# Side-chain replacements in a minibinder against glutaredoxin

Target, a glutaredoxin from Pseudomonadota: MSNVVLYTKAYCPFCQRARALLDSKGVQYTNFDIGVQPELRDEMIAKAGGASTVPQIFINDEHIGGCDDMMAIEAQGQLDKKLNATQNA

Starting minibinder, 90 residues: GLPKSTRVKIYRVDDNGEEHLLMELNVPPEVPVDKDFIKERLEDSLDKAGLDKFVDDFVKELEKYEDDLDGVVIEAERDGVRLVLKIERD

This is the structural model for those sequences.
Amino acid sequence: MSNVVLYTKAYCPFCQRARALLDSKGVQYTNFDIGVQPELRDEMIAKAGGASTVPQIFINDEHIGGCDDMMAIEAQGQLDKKLNATQNA
Amino acid sequence: GLPKSTRVKIYRVDDNGEEHLLMELNVPPEVPVDKDFIKERLEDSLDKAGLDKFVDDFVKELEKYEDDLDGVVIEAERDGVRLVLKIERD
Repeated sequence: MSNVVLYTKAYCPFCQRARALLDSKGVQYTNFDIGVQPELRDEMIAKAGGASTVPQIFINDEHIGGCDDMMAIEAQGQLDKKLNATQNA
Repeated sequence: GLPKSTRVKIYRVDDNGEEHLLMELNVPPEVPVDKDFIKERLEDSLDKAGLDKFVDDFVKELEKYEDDLDGVVIEAERDGVRLVLKIERD
């Protein structure tokens, strides 16, 4: 099963769209709200290579990017592979 | 029984007693879930959030429940930080 993590904040339409896509895929994910805990914002930026906007999406510890990046991967037909590539562990 | 989504939510409670959603494990009905799955995801998620000191508070308390976790509410406070864990199944 894949490990999907999103960093989001309240009142974020792009975050809502990203979650909606993941919901449509029927996968488990963990959502962290960076507005509630400052340490989460620092963690997001560190893992995202300096990117500071939300959402930031990680699949199996791979930084996917933001909402538009994930949508592009879906449009290319590659998102399901990433979501199912867990493998294993 | 129909398959149900499971949402494990952790709120941070501010000084006014208001709950602010800090993190959510969203487990759709397609994913089989049991108590061990929840505990493992909580340990990982709390560590990532810099809240690893709360792991024992939540994980050990979950041990007291049987397999139906719907409606679980667990409160913990450490170093002036109040957290509430809630499990909802729908």

The site centred on the target strand from Tyr29 to Asp33 and its flanking loops. In the starting design, Leu22, Glu24 and Asn26 of the binder's second strand formed backbone hydrogen bonds with target Asp33, Asn31 and Tyr29, respectively. Binder Met23 surrounded target Phe32 together with Ser45, Lys48 and Ala49 of the binder's first helix.

All structures and effects on binding were computed, not measured. Each candidate was built on and compared with the baseline, the best design up to that point.

## L22I/E24I/P28K/R41Y

L22I/E24I/P28K/R41Y weakened the modelled interaction, and the starting design remained the baseline. Both isoleucines preserved the strand pairing, but Ile22 lost contact with target Val36. Loop residue Pro28 had rested against target Gly26, Val27 and Gln28, whereas lysine reached only Gln28. In the first helix, Tyr41 gave up arginine's hydrogen bond to target Asn3. Any of these losses could have contributed.

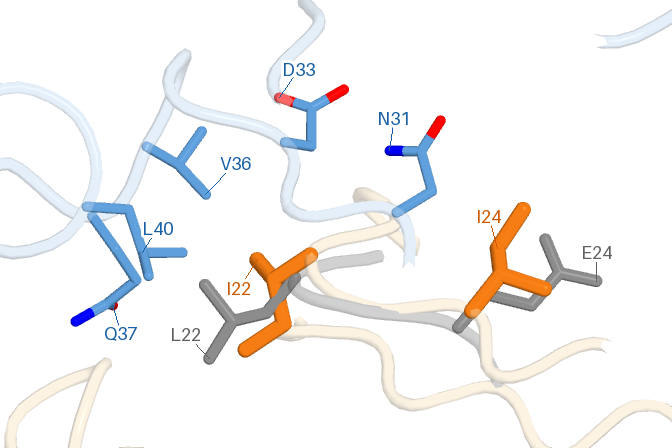
L22I/E24I, with old side chains in gray, new ones in orange and target Asn31, Asp33, Val36 and Gln37 in blue. Here and below, any dashes link polar atoms that lie close in one sampled model; the discussion ignores those that don't recur across predictions.

## L22A/K48I

L22A/K48I was expected to enhance affinity and became the baseline. Ala22 retained leucine's contacts and added a backbone hydrogen bond to target Gln37, while Ile48 lay against target Phe32 as lysine had. Binder Arg12 exchanged its contact with target Val36 for a salt bridge to Glu39, and binder Ala49 and Leu51 lost contacts with Gln37. A smaller strand residue or a more hydrophobic neighbour for Phe32 may have helped.

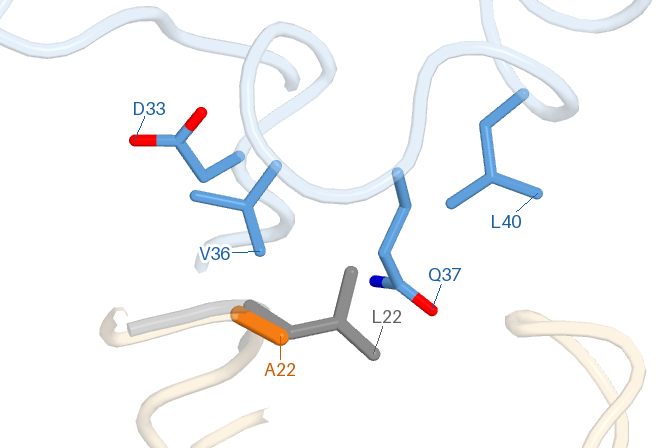
L22A beside target Asp33, Val36, Gln37 and Leu40.

## R12K/L21A/E24V/R41K

R12K/L21A/E24V/R41K was far inferior by the score and was dropped. In the baseline, first-strand Arg12 had paired with target Glu39 and Glu24 with the backbone of target Asn31, while Leu21 and Arg41 only grazed the target. The candidate could not be placed reliably, so its contacts offered no explanation.

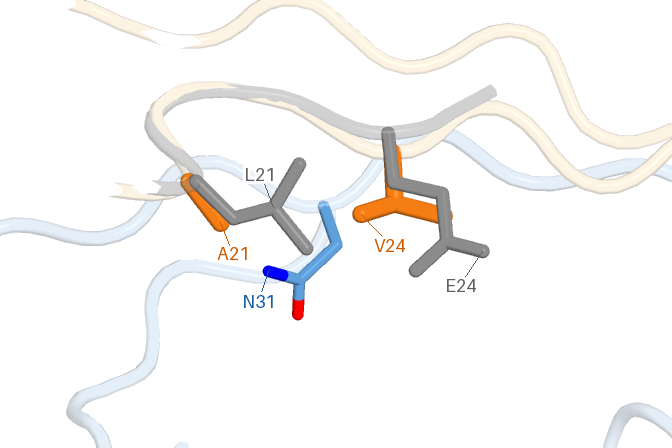
E24V/L21A overlaid on the baseline pose, with target Asn31.

## E24L/N26Y/I48Y/A49Y

With E24L/N26Y/I48Y/A49Y, the modelled interaction became much weaker, and the baseline stood. No dependable complex emerged. Two replacements fell in the pairing strand, and two put tyrosines where Ile48 and Ala49 had touched target Phe32. Crowding around that ring was one possible cause.

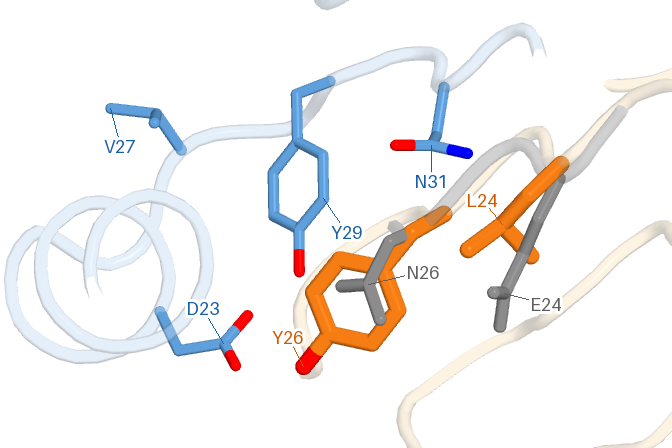
N26Y/E24L overlaid on the baseline pose, near target Asp23, Val27, Tyr29 and Asn31.

## V31I

V31I was superior by the score and was carried forward. Valine in this binder loop had touched target Met1, and isoleucine reached Gln28 as well. Since this was the only replacement, the gain belonged to it, probably because the extra carbon extended the packing while preserving a branched, nonpolar shape.

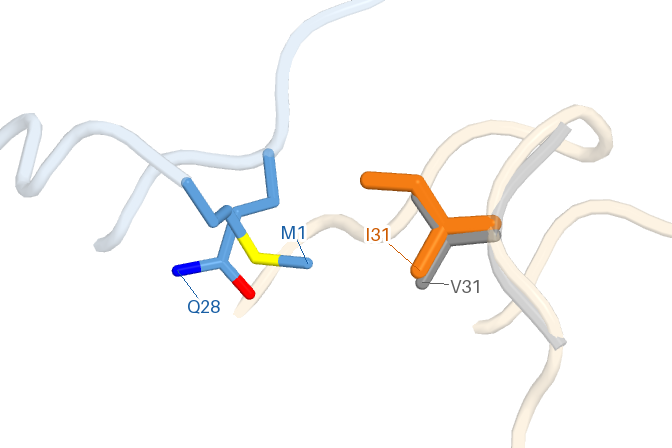
V31I with target Met1 and Gln28.

## L21F/R41L

L21F/R41L was expected to reduce affinity sharply and was discarded. Strand residue Leu21 had only brushed target Asp33 and Val36, as helix residue Arg41 had Gln28. The candidate's position on the target was uncertain, and those marginal contacts did not explain so large a loss.

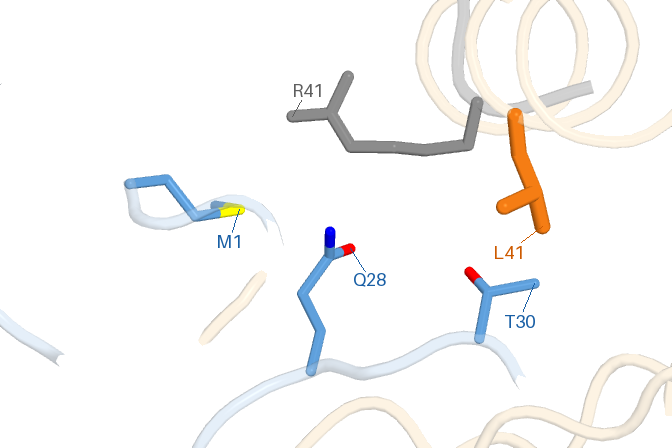
R41L overlaid on the baseline pose, near target Met1, Gln28 and Thr30.

## R41Y/I48W

R41Y/I48W made the modelled interaction much weaker and was not kept. Both helix residues gained contacts: Tyr41 met target Thr30, and Trp48 lay against target Tyr7, Phe32 and Lys47, with a hydrogen bond to Tyr7. However, binder Ala22 lost its hold on target Gln37, and binder Arg12 switched from Glu39 to Gln37. The large rings may have gained local packing at the expense of the overall fit.

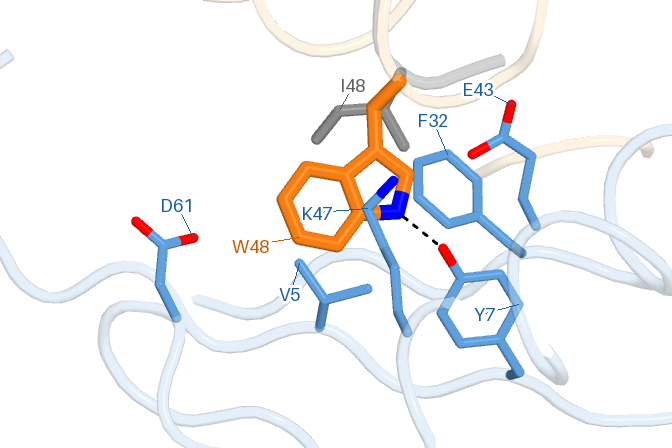
I48W among target Tyr7, Phe32, Glu43 and Lys47.

## R12Y

R12Y was far inferior by the score, leaving the baseline unchanged. Tyrosine leaned on target Gln37 but could not reproduce arginine's salt bridge to Glu39. A backbone hydrogen bond to Gln37 also passed from binder Ala22 to Ala49. This end of the site appeared to suit a long, positively charged side chain better than a neutral ring.

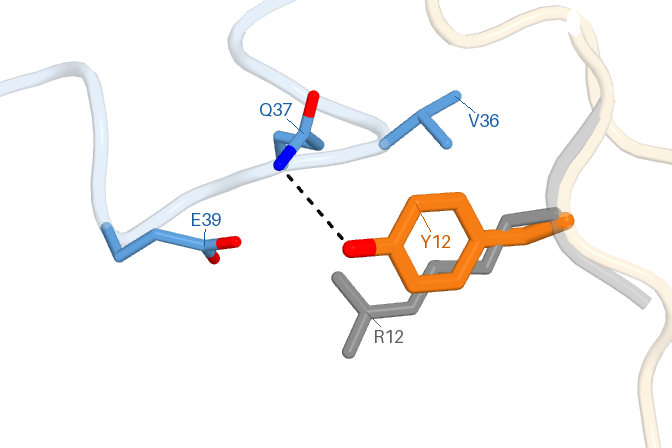
R12Y beside target Val36, Gln37 and Glu39.

## M23I/S45A

M23I/S45A left predicted affinity about the same and was not adopted. Both positions still touched target Phe32, suggesting that its surroundings tolerated modest nonpolar replacements. Binder Asn26 gained a hydrogen bond to target Tyr29, and Ile48 reached target Glu43. Meanwhile, binder Ala22 let go of target Gln37, and Arg12 traded its salt bridge for a hydrogen bond to that glutamine.

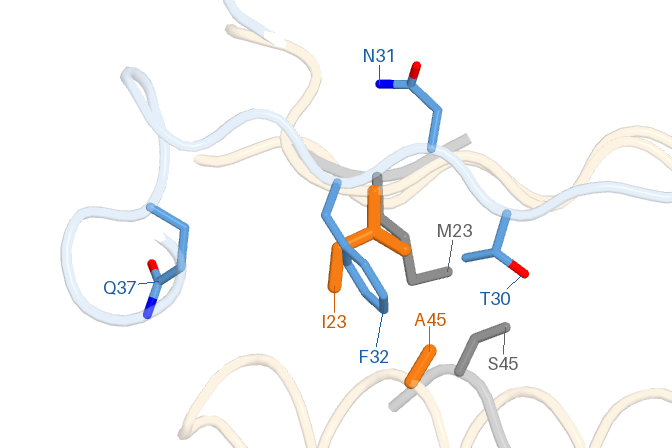
M23I/S45A with target Thr30, Asn31, Phe32 and Gln37.

## E24K/R41G/S45A/A49Q

E24K/R41G/S45A/A49Q was expected to reduce affinity greatly and was set aside. No trustworthy binding geometry was found. Lys24 reversed a charge on the pairing strand, Gly41 may have loosened the helix, and Gln49 added bulk where alanine had touched target Phe32. S45A, already tolerated alongside M23I, seemed the least likely cause.

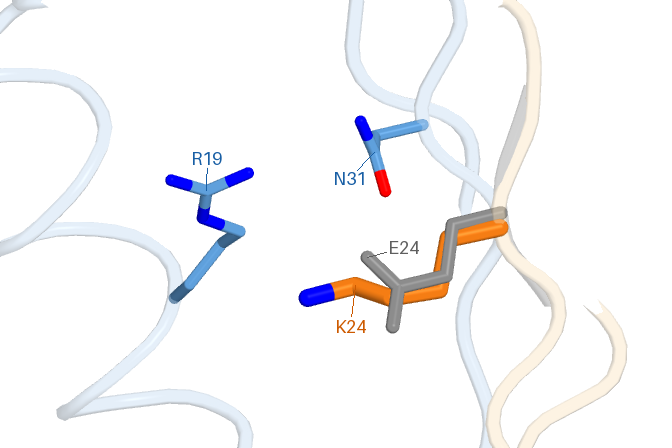
E24K overlaid on the baseline pose, with target Arg19 and Asn31.

## N26M/D34T/R41F/D44K

N26M/D34T/R41F/D44K strengthened the modelled interaction and became the baseline. Met26 kept asparagine's backbone bond and packing with target Tyr29, offering the ring a less polar partner. Phe41 skimmed target Thr30, while loop position 34 and helix position 44 had no consistent target contact before or after.

Elsewhere, binder Ile48 reached target Glu43, and binder Arg12 and Ala49 gained hydrogen bonds to target Gln37 as Ala22 withdrew from it. Arg12's salt bridge to Glu39 disappeared, so it was evidently dispensable. No single replacement could be credited.

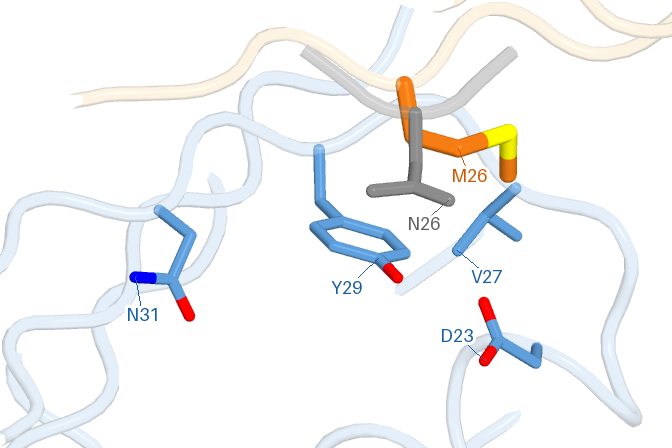
N26M beside target Asp23, Val27, Tyr29 and Asn31.

## R7A/L21V/A22R/M26F

R7A/L21V/A22R/M26F proved far inferior by the score and was dropped. The complex was too uncertain to interpret. Binder Arg7 and Leu21 had been peripheral, but Ala22 and Met26 had paired with target Asp33 and Tyr29. Bulkier side chains there might have disturbed the alignment of the strands.

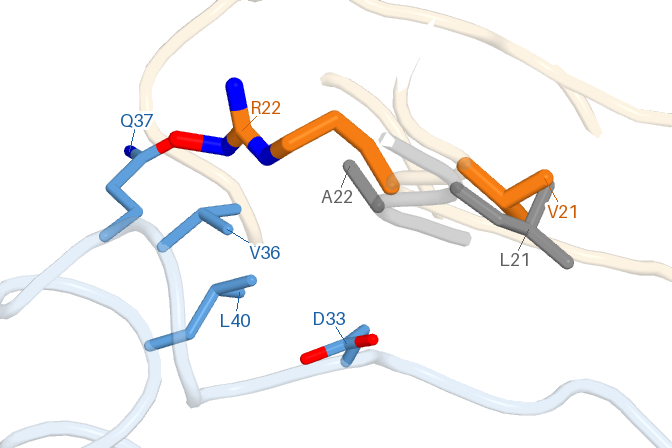
A22R/L21V with target Asp33, Val36, Gln37 and Leu40.

## F37L

After F37L, the modelled interaction was essentially unchanged, and the baseline kept phenylalanine. Either side chain at this first-helix position made only glancing contact with target Gln28. Binder Glu40 gained packing and a hydrogen bond with target Met1, and Phe41 settled against target Thr30, without evident benefit.

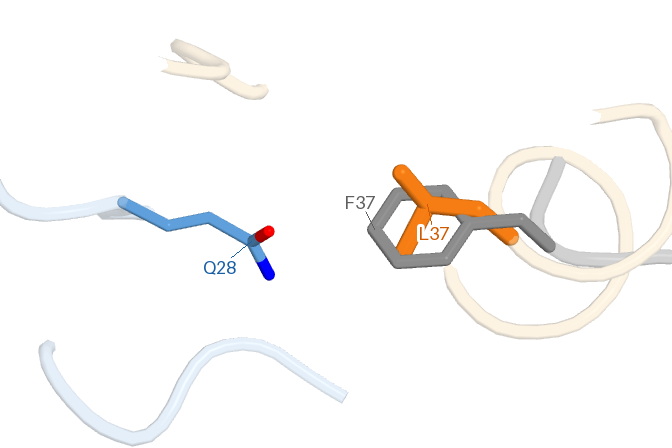
F37L next to target Gln28.

## R12E

R12E was expected to reduce affinity severely, so arginine stayed. Glutamate still formed a hydrogen bond to target Gln37, but binder Ala49 and Leu51 lost their contacts with that residue. Together with R12Y, this suggested that positive charge near target Glu39 mattered even without a direct salt bridge, and that a carboxylate might be repelled.

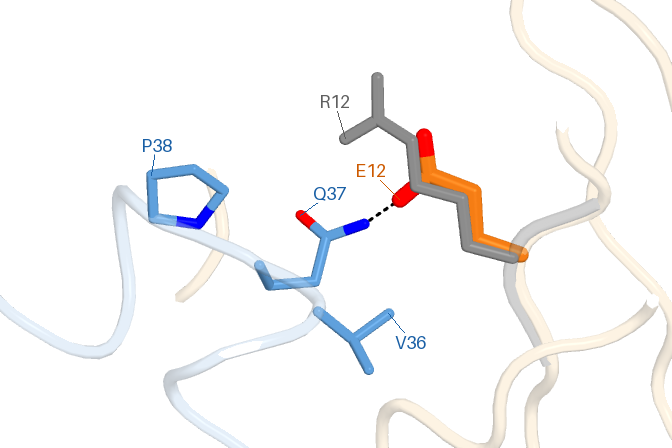
R12E beside target Val36, Gln37 and Pro38.

## R12I/A22K/E24H/I48N

R12I/A22K/E24H/I48N gave a far weaker modelled interaction and was rejected. It removed the arginine bonded to target Gln37, altered two pairing residues, and made position 48 polar where it had touched target Phe32 and Glu43. No reliable arrangement was predicted, although the single replacements at position 12 made the loss of arginine a plausible contributor.

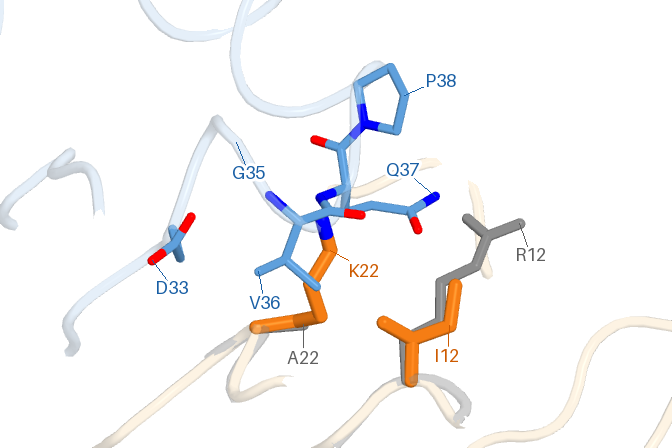
A22K/R12I overlaid on the baseline pose, near target Asp33, Val36 and Gln37.

## H20Y/L21P/M23I/V59I

H20Y/L21P/M23I/V59I was expected to enhance affinity and became the baseline. Along the second strand, Tyr20 still touched target Val36, Pro21 stayed at the fringe, and Ile23 still met target Phe32. Ile59, in the second helix, made no lasting target contact. The new interaction was a salt bridge from the unchanged binder Glu24 to target Arg19. Proline's restricted backbone or isoleucine's preference for strands may have helped position it, but neither was tested alone.

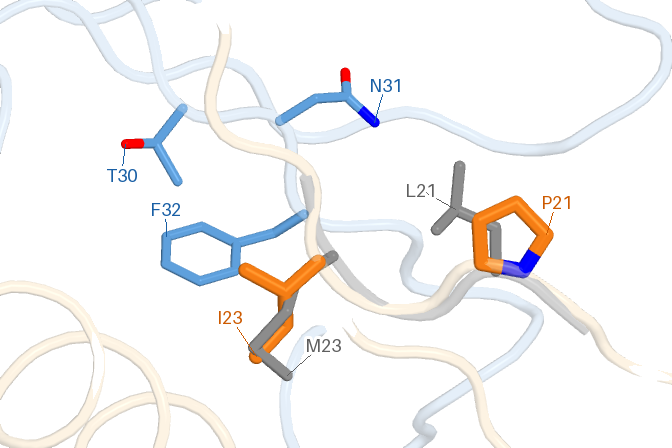
M23I/L21P with target Thr30, Asn31 and Phe32.

## I23V/E24D/E40T/F41E

I23V/E24D/E40T/F41E was greatly inferior by the score and was not retained. It had no well-defined placement on the target. Val23 and Asp24 were each a carbon smaller than their predecessors and may have fallen short of target Phe32 and Arg19. Helix residues Glu40 and Phe41 had scarcely met the target, but their replacements could also have contributed.

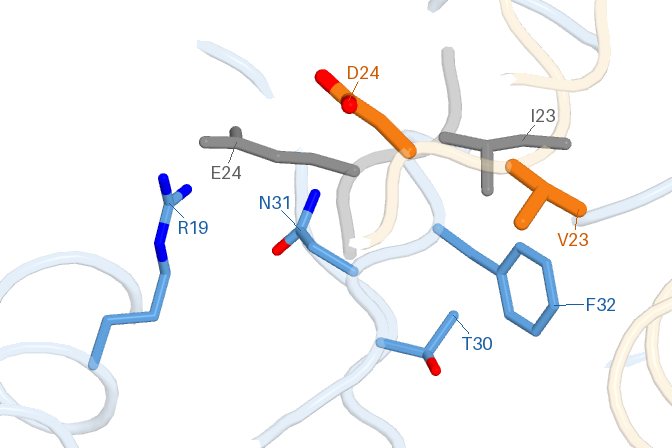
E24D/I23V overlaid on the baseline pose, near target Arg19, Asn31 and Phe32.

## The final design

The best design carried H20Y/L21P/L22A/M23I/N26M/V31I/D34T/R41F/D44K/K48I/V59I. It was far superior to the start by the score, and its interface was predicted with confidence.

Final sequence: GLPKSTRVKIYRVDDNGEEYPAIELMVPPEIPVTKDFIKEFLEKSLDIAGLDKFVDDFIKELEKYEDDLDGVVIEAERDGVRLVLKIERD

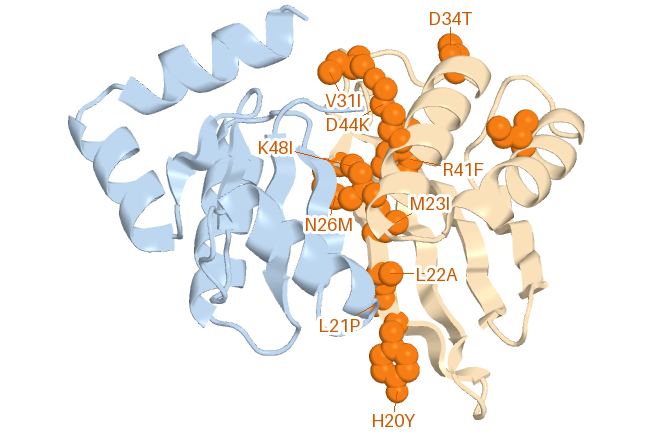
The whole final complex, with the target in pale blue, the binder in pale orange and side chains that differ from the start as orange spheres.

## What the predictions favored

The predictions favored a binder strand paired through positions 22, 24 and 26 with target Asp33, Asn31 and Tyr29. The preferred combination had a small alanine at 22, a glutamate at 24 within reach of target Arg19, and methionine at 26. Around target Phe32, it had medium aliphatic side chains at binder positions 23 and 48 and small ones at 45 and 49. These preferences came from grouped replacements and remained tentative individually.

Single replacements gave firmer support to arginine at binder position 12, near target Gln37 and Glu39, and isoleucine at 31, against target Gln28. Binder Pro28 also covered target Gly26 to Gln28, while binder Tyr20 and Leu51 covered Val36 and Gln37.

The clearest things to avoid were tyrosine or glutamate at position 12. Predicted affinity also fell in combinations that replaced Glu24, put long basic residues at 22, introduced aromatic rings at 48 or enlarged Ala49, and added contacts alone did not ensure a stronger modelled interaction.